# Designing a minibinder against a Sutterella DUF1840 protein

An exposed strand edge poses a chemical problem: its backbone needs hydrogen-bond partners, while the side chains around it mix greasy surfaces with charges. On this target, a DUF1840 domain-containing protein from Sutterella, that edge runs past Phe14, Ile15 and Phe17, beside a helix bearing Arg106, Pro109 and Asp112. All structures and binding outcomes here are computer predictions, with no laboratory measurement behind them.

Target sequence: MALVQFSCVATGPFIAFKETVERIFKAINEPFHDKGGFMAEDLPDVLRRLDEAAAADKAKAAKLEEEREKRLREGSYENEIRMLEAEREDEEKKKNREDSIRLYQRMVPLQDMIRRAIKHKKPIMWTTLGR

Starting binder, 86 residues: MEEEEEEELEENFVRLPDPEYGTPLSLELDPDAPIEDVIEAFREAGKAIVEWYRERGSDDPKYYSRRLIRLAEKYIKKKKEREKKQ

Predicted complex (target, then binder):
């Protein structure tokens, strides 16, 4: 997978997989190019869009967990119990081993970089790293 | 000696704190990424942090890259063990 490096003079670099960056940019309706930048005056709007996308993703994760718990309590009891015992063991194993990383969690270093860039009135730039 | 390396390795990021400069590096960790891509990510992160400290005139610009290598070894070992159980 290709890597993307975000840079700002106000803080150190953030390096992420290109696929993650593309998902983030899609979530805020920002076209992604292999190289680019955010001007300092545009950063408050970018941060707002990131915060809104993060809140939406976090709310979706919470709603999906609530719906899953409801199905466990109210669903087709006999079949659900047999299937859930097998699937619960697998899901708990995956959850205990490595939690599902949602988009809102993956956004955190970019949000932190943007907050610092806003305070210092500096732009952010990125490039896709080659081998 | 109990190393501080575990404090800098989170489930979805390596973040290297520096009291003077804040966060000189953040690196995404993706548990689903192939091991060769993880190795490349750590390699690029190591290059980036060495360049960061050289630009600031550090006497030892490779200090954090050596710490990053140890974190990479630990992370890659854990990832290989998880993949063997699949």
């Amino acid at each position: 997978m290709a890597l993307v490096q975000f840079s700002c003079v106000a803080t150190g670099p953030f390096i992420a997989f290109k696929e993650t960056v593309e998902r983030i940019f899609k979530a805020i309706n920002e076209p992604f190019h292999d190289k680019g930048g955010f001007m300092a005056e545009d950063l408050p709007d970018v941060l707002r869009r990131l915060d809104e996308a993060a809140a939406a993703d976090k709310a979706k994760a919470a709603k999906l967990e609530e719906e899953r718990e409801k199905r466990l309590r109210e669903g087709s009891y006999e079949n659900e119990i047999r299937m859930l015992e097998a699937e619960r063991e697998d899901e708990e194993k995956k959850k205990n081993r490595e939690d599902s990383i949602r988009l809102y969690q993956r956004m955190v270093p970019l949000q932190d970089m943007i907050r610092r860039a806003i305070k210092h009135k500096k732009p952010i730039m990125w490039t896709t790293l080659g081998r | 000696m109990e190393e501080e390396e575990e404090e800098e390795l989170e489930e979805n990021f390596v973040r290297l704190p520096d009291p003077e400069y804040g966060t000189p590096l953040s690196l995404e960790l993706d548990p689903d990424a192939p091991i060769e891509d993880v190795i490349e990510a750590f390699r690029e992160a190591g290059k980036a942090i060495v360049e960061w400290y050289r630009e600031r005139g550090s006497d030892d610009p490779k200090y954090y890259s050596r710490r990053l290598i140890r974190l990479a070894e630990k992370y890659i070992k854990k990832k290989k063990e998880r993949e063997k159980k699949q």

Each round mutates the working design, the best binder so far, and is compared with it.

## Round 1

What does Arg15Glu + Val50Lys do, when the binder's Arg15 forms a salt bridge with target Asp112 and Val50 has no steady contact?

The variant ranks far lower. Neither new residue holds on to the target. Facing Asp112 with another acid is a likely cost, though Lys50 may contribute.

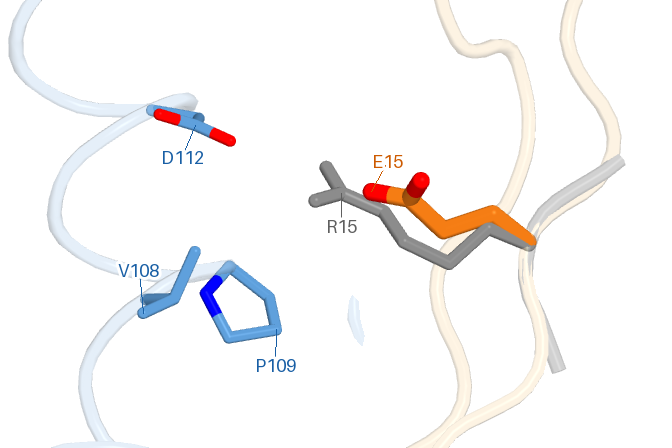
Arg15Glu near target Val108, Pro109 and Asp112, with the old side chain gray, the new one orange and target residues blue. In every panel, a dashed line is a polar contact in that particular model; the discussion ignores those that don't recur across predictions.

## Round 2

How does Arg15Gln + Ala48Pro fare, changing that same arginine and a helix alanine that grazes target Gln5, Pro13 and Ile15?

Computed binding goes down sharply. Gln15 only brushes the target's Pro109 and Asp112, while Pro48 rests on its Pro13. The lost bridge and proline's tendency to disrupt helices could both matter.

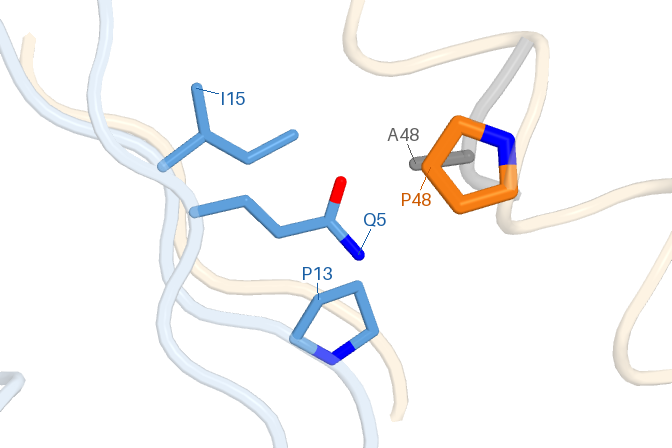
Ala48Pro near target Gln5, Pro13 and Ile15.

## Round 3

Binder Phe13 lies against target Gln105, Arg106 and Pro109. Binder Glu28 pairs backbones with the target's Ile15, touches Ala16, hydrogen-bonds to Phe17's backbone and Thr20, and bridges to Arg106. What follows from Phe13Tyr + Glu28Val?

The pair scores below the working design. Tyr13 retains only target Pro109. Val28 keeps the backbone pairing and meets target Phe14, Ala16 and Arg106, but cannot make glutamate's polar bonds. Either change could be responsible.

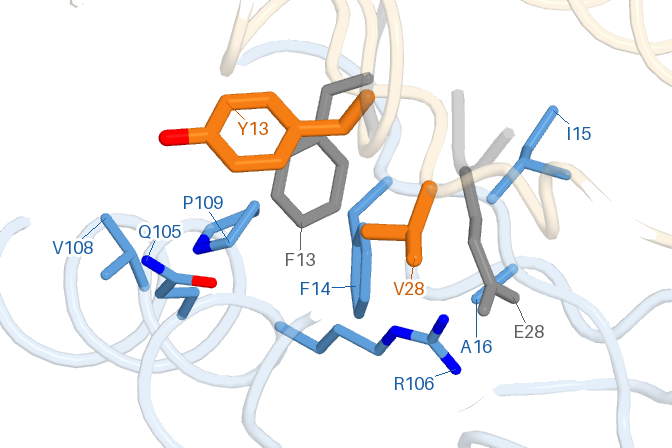
Phe13Tyr + Glu28Val near target Phe14, Ala16, Arg106 and Pro109.

## Round 4

What about Glu28Leu alone, replacing the glutamate bonded to target Phe17, Thr20 and Arg106?

It is predicted to be neutral, and Glu28 stays. Leucine preserves the strand pairing and lies against target Phe14, Ala16 and Arg106, so nonpolar packing may offset the missing polar bonds.

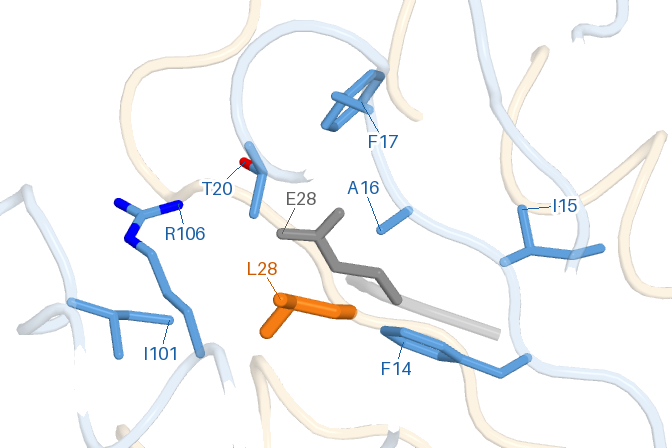
Glu28Leu near target Phe14, Ala16, Thr20 and Arg106.

## Round 5

Where does Arg15Gln + Glu44Met land, given that binder Arg15 pairs with target Asp112 and Glu44 leans on target Leu3 and Leu129?

It ranks lower. Met44 touches both leucines, but Gln15 finds no lasting partner, making the broken salt bridge the likelier cause.

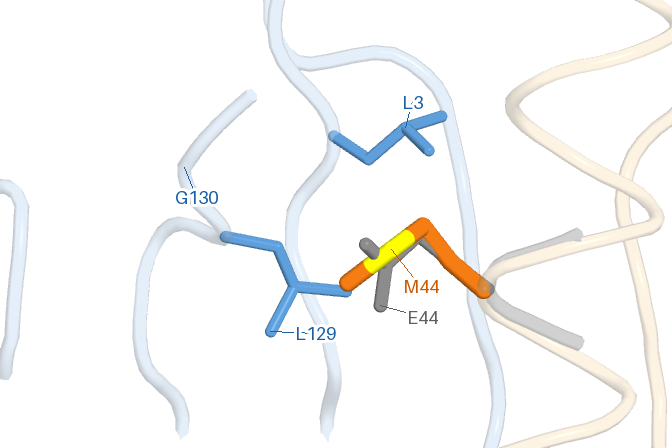
Glu44Met near target Leu3 and Leu129.

## Round 6

Glu28Arg + Pro31Val alters the binder's partner for target Arg106 and a loop proline resting on target Ile101. What happens?

The variant scores far below the working design, and no reliable bound arrangement emerges. Repulsion between Arg28 and target Arg106 is plausible, as is a loosened loop.

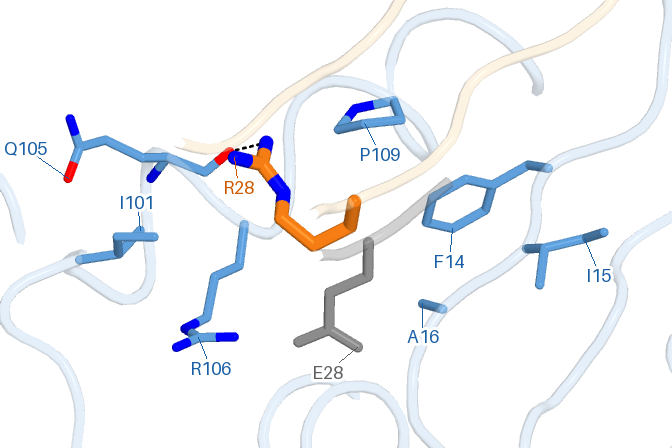
Glu28Arg near target Phe14, Ile15 and Arg106.

## Round 7

Binder Ser26 pairs its backbone with target Pro13 and Ile15 and sits against Phe14 and Pro109. What is the effect of Ser26Ala?

Computed binding goes up, and Ala26 enters the working design. Its contacts match serine's, while binder Trp52 gains a hydrogen bond to the backbone of target Thr11. A hydroxyl probably suits the nonpolar space between the two rings poorly.

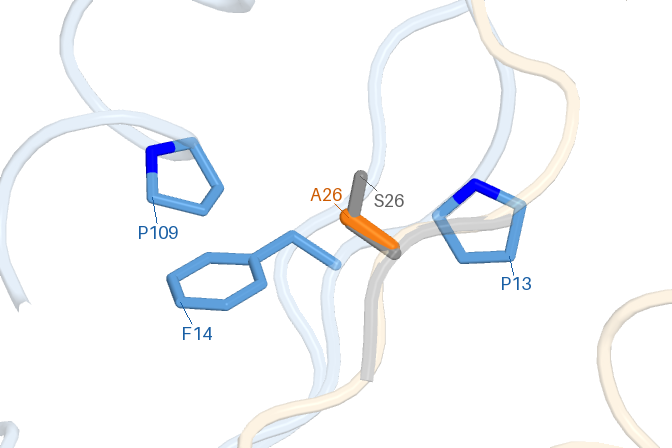
Ser26Ala near target Pro13, Phe14 and Pro109.

## Round 8

How does Ala26Ser + Glu83Arg compare, changing the alanine beside target Phe14 and Pro109 along with a glutamate that has no regular target contact?

It ranks lower. Ser26 keeps the same neighbors and Arg83 engages nothing steadily. This fits a preference for nonpolar side chains at 26, though the distant charge reversal is not tested separately.

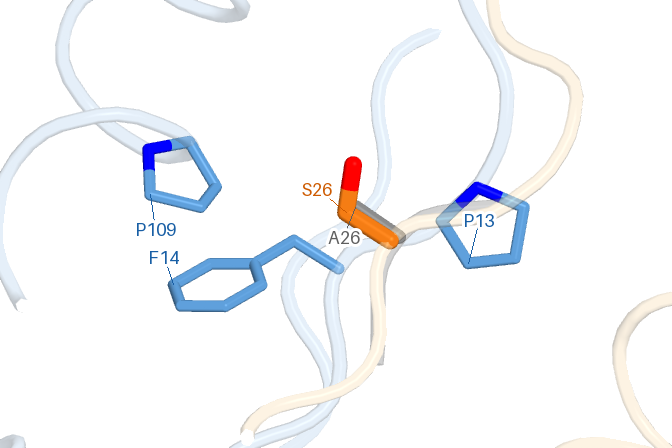
Ala26Ser near target Pro13, Phe14 and Pro109.

## Round 9

What comes of Glu44Asp + Arg56Met, where binder Glu44 reaches target Leu3 and Leu129 and Arg56 hydrogen-bonds to the backbone of target Val9?

The combination is predicted to be strongly deleterious. The shorter Asp44 scarcely reaches the leucines, and Met56 touches Val9 without the bond. Binder Thr23 also loses its hydrogen bonds to target Thr11 and Gly12, suggesting a wider disturbance.

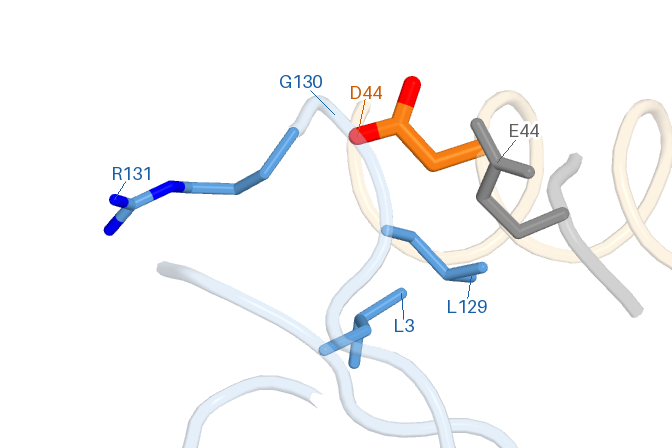
Glu44Asp near target Leu3, Leu129 and Arg131.

## Round 10

Binder Asp30 touches target Phe17 and forms a salt bridge with Arg106. What does one more methylene, Asp30Glu, do?

The longer acid scores below the original. It keeps both contacts, but neighboring Glu28 loses its hydrogen bonds to target Phe17 and Thr20. The extra length may nudge that neighbor out of place.

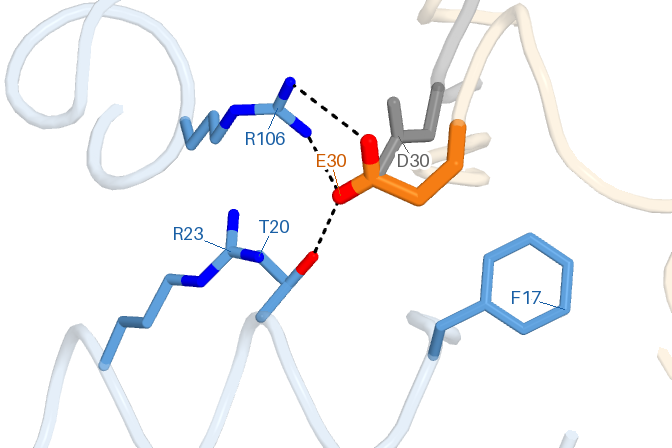
Asp30Glu near target Phe17, Thr20 and Arg106.

## Round 11

How does Phe13Met affect a binder position whose ring now rests on target Pro109?

Computed binding goes down steeply. Met13 still touches Pro109, while the binder loses its Thr23 bond to target Gly12 and its Asp30 bridge to target Arg106. A flat ring may seat the binder better than a flexible chain, but the local contacts do not explain so large a drop.

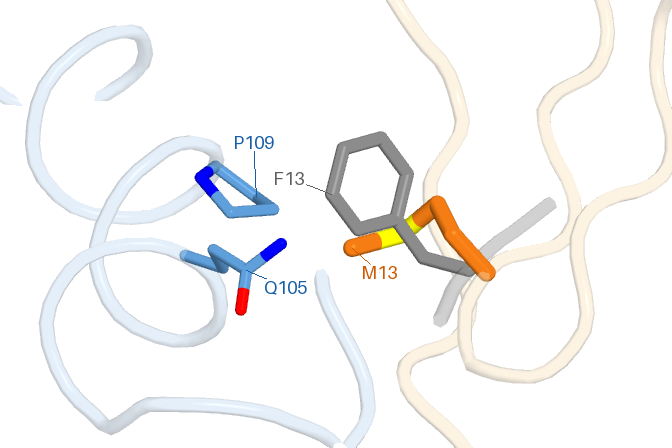
Phe13Met near target Gln105 and Pro109.

## Round 12

Binder Pro24 skims target Gly12 and Pro13, while Asp37 touches target Met1 and Phe17 and hydrogen-bonds to Met1's backbone. What results from Pro24Leu + Asp37Leu?

The variant ranks lower. Leu24 remains peripheral, and Leu37 keeps the packing without the hydrogen bond. That loss, or the disappearance of binder Arg15's salt bridge, may account for it.

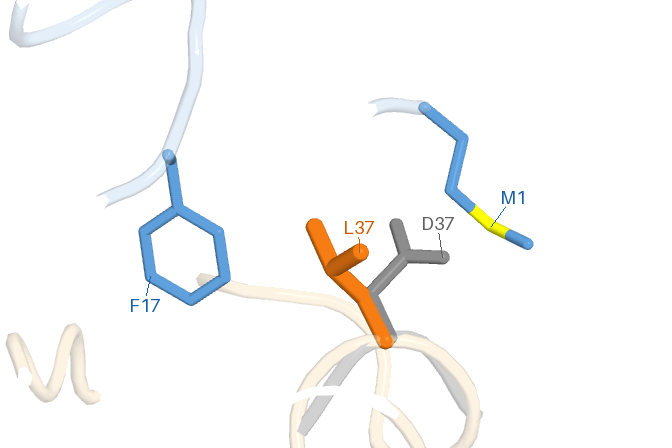
Asp37Leu near target Met1 and Phe17.

## Round 13

What does Thr23Phe + Pro24Arg do, when binder Thr23 makes backbone hydrogen bonds with target Thr11 and Gly12, and Pro24 only skims Gly12 and Pro13?

It is predicted to be beneficial, and both mutations are kept. Phe23 retains the Gly12 bond and spreads across target Thr11, Gly12, Phe14 and Met113. Binder Tyr21 gains target Ala10, Thr11 and Arg116, although the salt bridges from Arg15 and Asp30 drop out. Arg24 makes little contact, so added packing is the likelier explanation, but the two mutations are not separated.

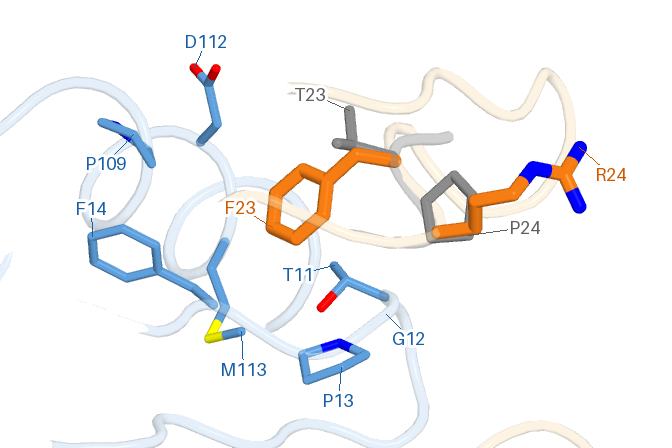
Thr23Phe + Pro24Arg near target Thr11, Gly12, Phe14 and Met113.

## Round 14

Pro19Ser + Ala26Met changes a binder proline with no stable target contact and the alanine against target Phe14 and Pro109. How does it fare?

The pair scores above the working design and replaces it. Met26 keeps alanine's packing and strand pairing, and Ser19 stays unengaged. Binder Phe13 picks up target Val108 and Pro109, and Asn12 bonds to the backbone of target Gln105. Methionine may fill the nonpolar space more fully, though a freer loop could also help.

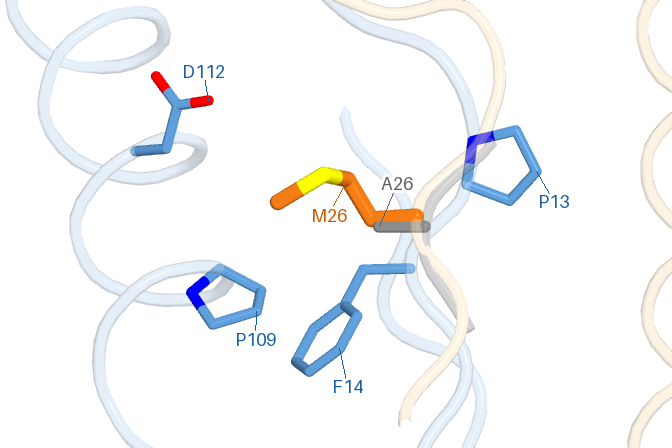
Ala26Met near target Phe14, Pro109 and Asp112.

## Round 15

With binder Arg15 again bridging to target Asp112, what is the effect of Arg15Asn?

It ranks much lower. Asn15 has no steady partner, and a new bridge from binder Arg24 to Asp112 does not compensate. This single mutation suggests that position 15 needs arginine's reach and charge.

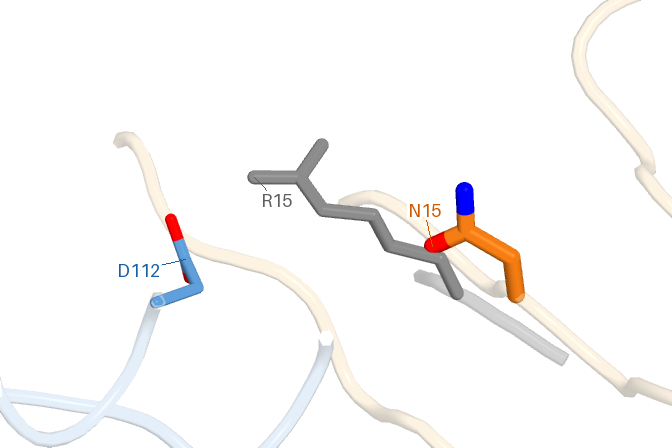
Arg15Asn near target Asp112.

## Round 16

Binder Glu28 and Asp30 both touch target Phe17 and pair with Arg106. What follows from Glu28Asn + Asp30Tyr?

Computed binding goes far down, with no trustworthy placement of the binder. Removing both acids may leave target Arg106 unpartnered, and tyrosine may be too bulky here.

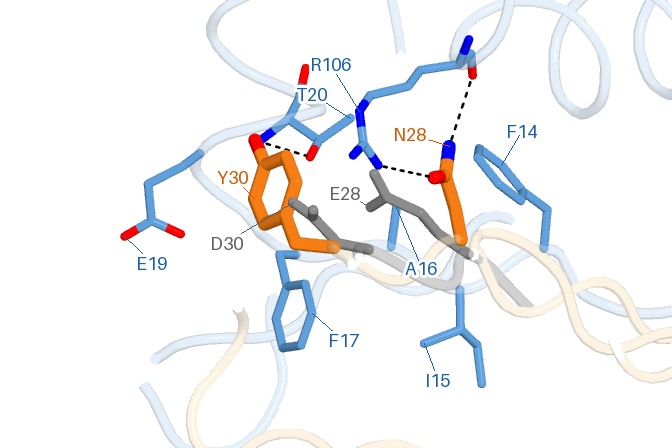
Glu28Asn + Asp30Tyr near target Phe17, Thr20 and Arg106.

## Round 17

What does Leu25Ile + Ala41Leu do, where binder Leu25 grazes target Pro13 and Ala41 sits against target Leu3 and Phe17?

It is predicted to be highly deleterious. Ile25 settles on target Pro13 and Leu41 adds target Ile15, but the binder's links to target Val108, Asp112 and Arg116 suffer. Extra bulk may tilt the binder away from that helix.

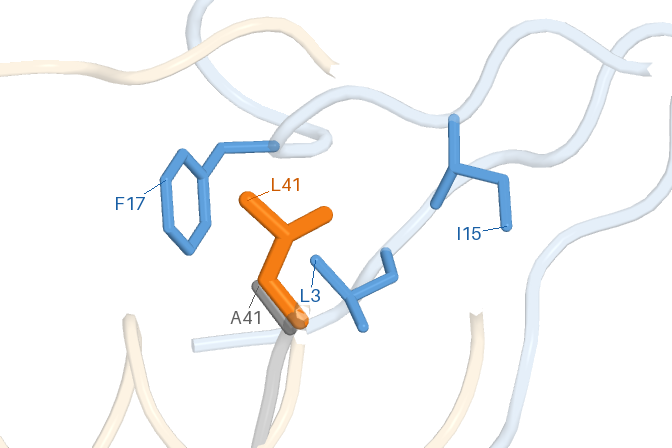
Ala41Leu near target Leu3, Ile15 and Phe17.

## What does this target want from a binder?

The best design comes from round 14 and carries Pro19Ser + Thr23Phe + Pro24Arg + Ser26Met. It ranks far higher than the start, with a confidently predicted interface.

Final binder: MEEEEEEELEENFVRLPDSEYGFRLMLELDPDAPIEDVIEAFREAGKAIVEWYRERGSDDPKYYSRRLIRLAEKYIKKKKEREKKQ

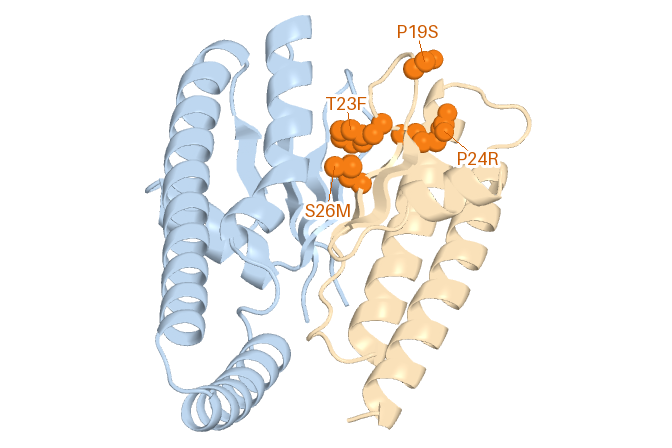
The final complex, with the target pale blue, the binder pale orange and side chains that differ from the start as orange spheres.

The predictions favor a binder strand that pairs with target Pro13 and Ile15 through positions 26 and 28, with a nonpolar side chain at 26 against target Phe14 and Pro109. They favor phenylalanine at 13 on target Pro109, arginine at 15 for target Asp112, and probably an aromatic ring at 23 reaching target Met113. Near target Arg106, aspartate suits binder position 30, while 28 accepts glutamate or leucine.

Evidence for the binder's helix comes only from paired mutations. It points toward a small residue at 41, a hydrogen-bond acceptor at 37 and enough length at 44 to reach target Leu3 and Leu129.

The predictions argue against replacing binder Arg15 or Phe13, restoring a hydroxyl at 26 or lengthening Asp30. Less certainly, they disfavor facing target Arg106 with a positive charge, removing both its acidic partners, or putting proline or extra bulk in the contacting helix.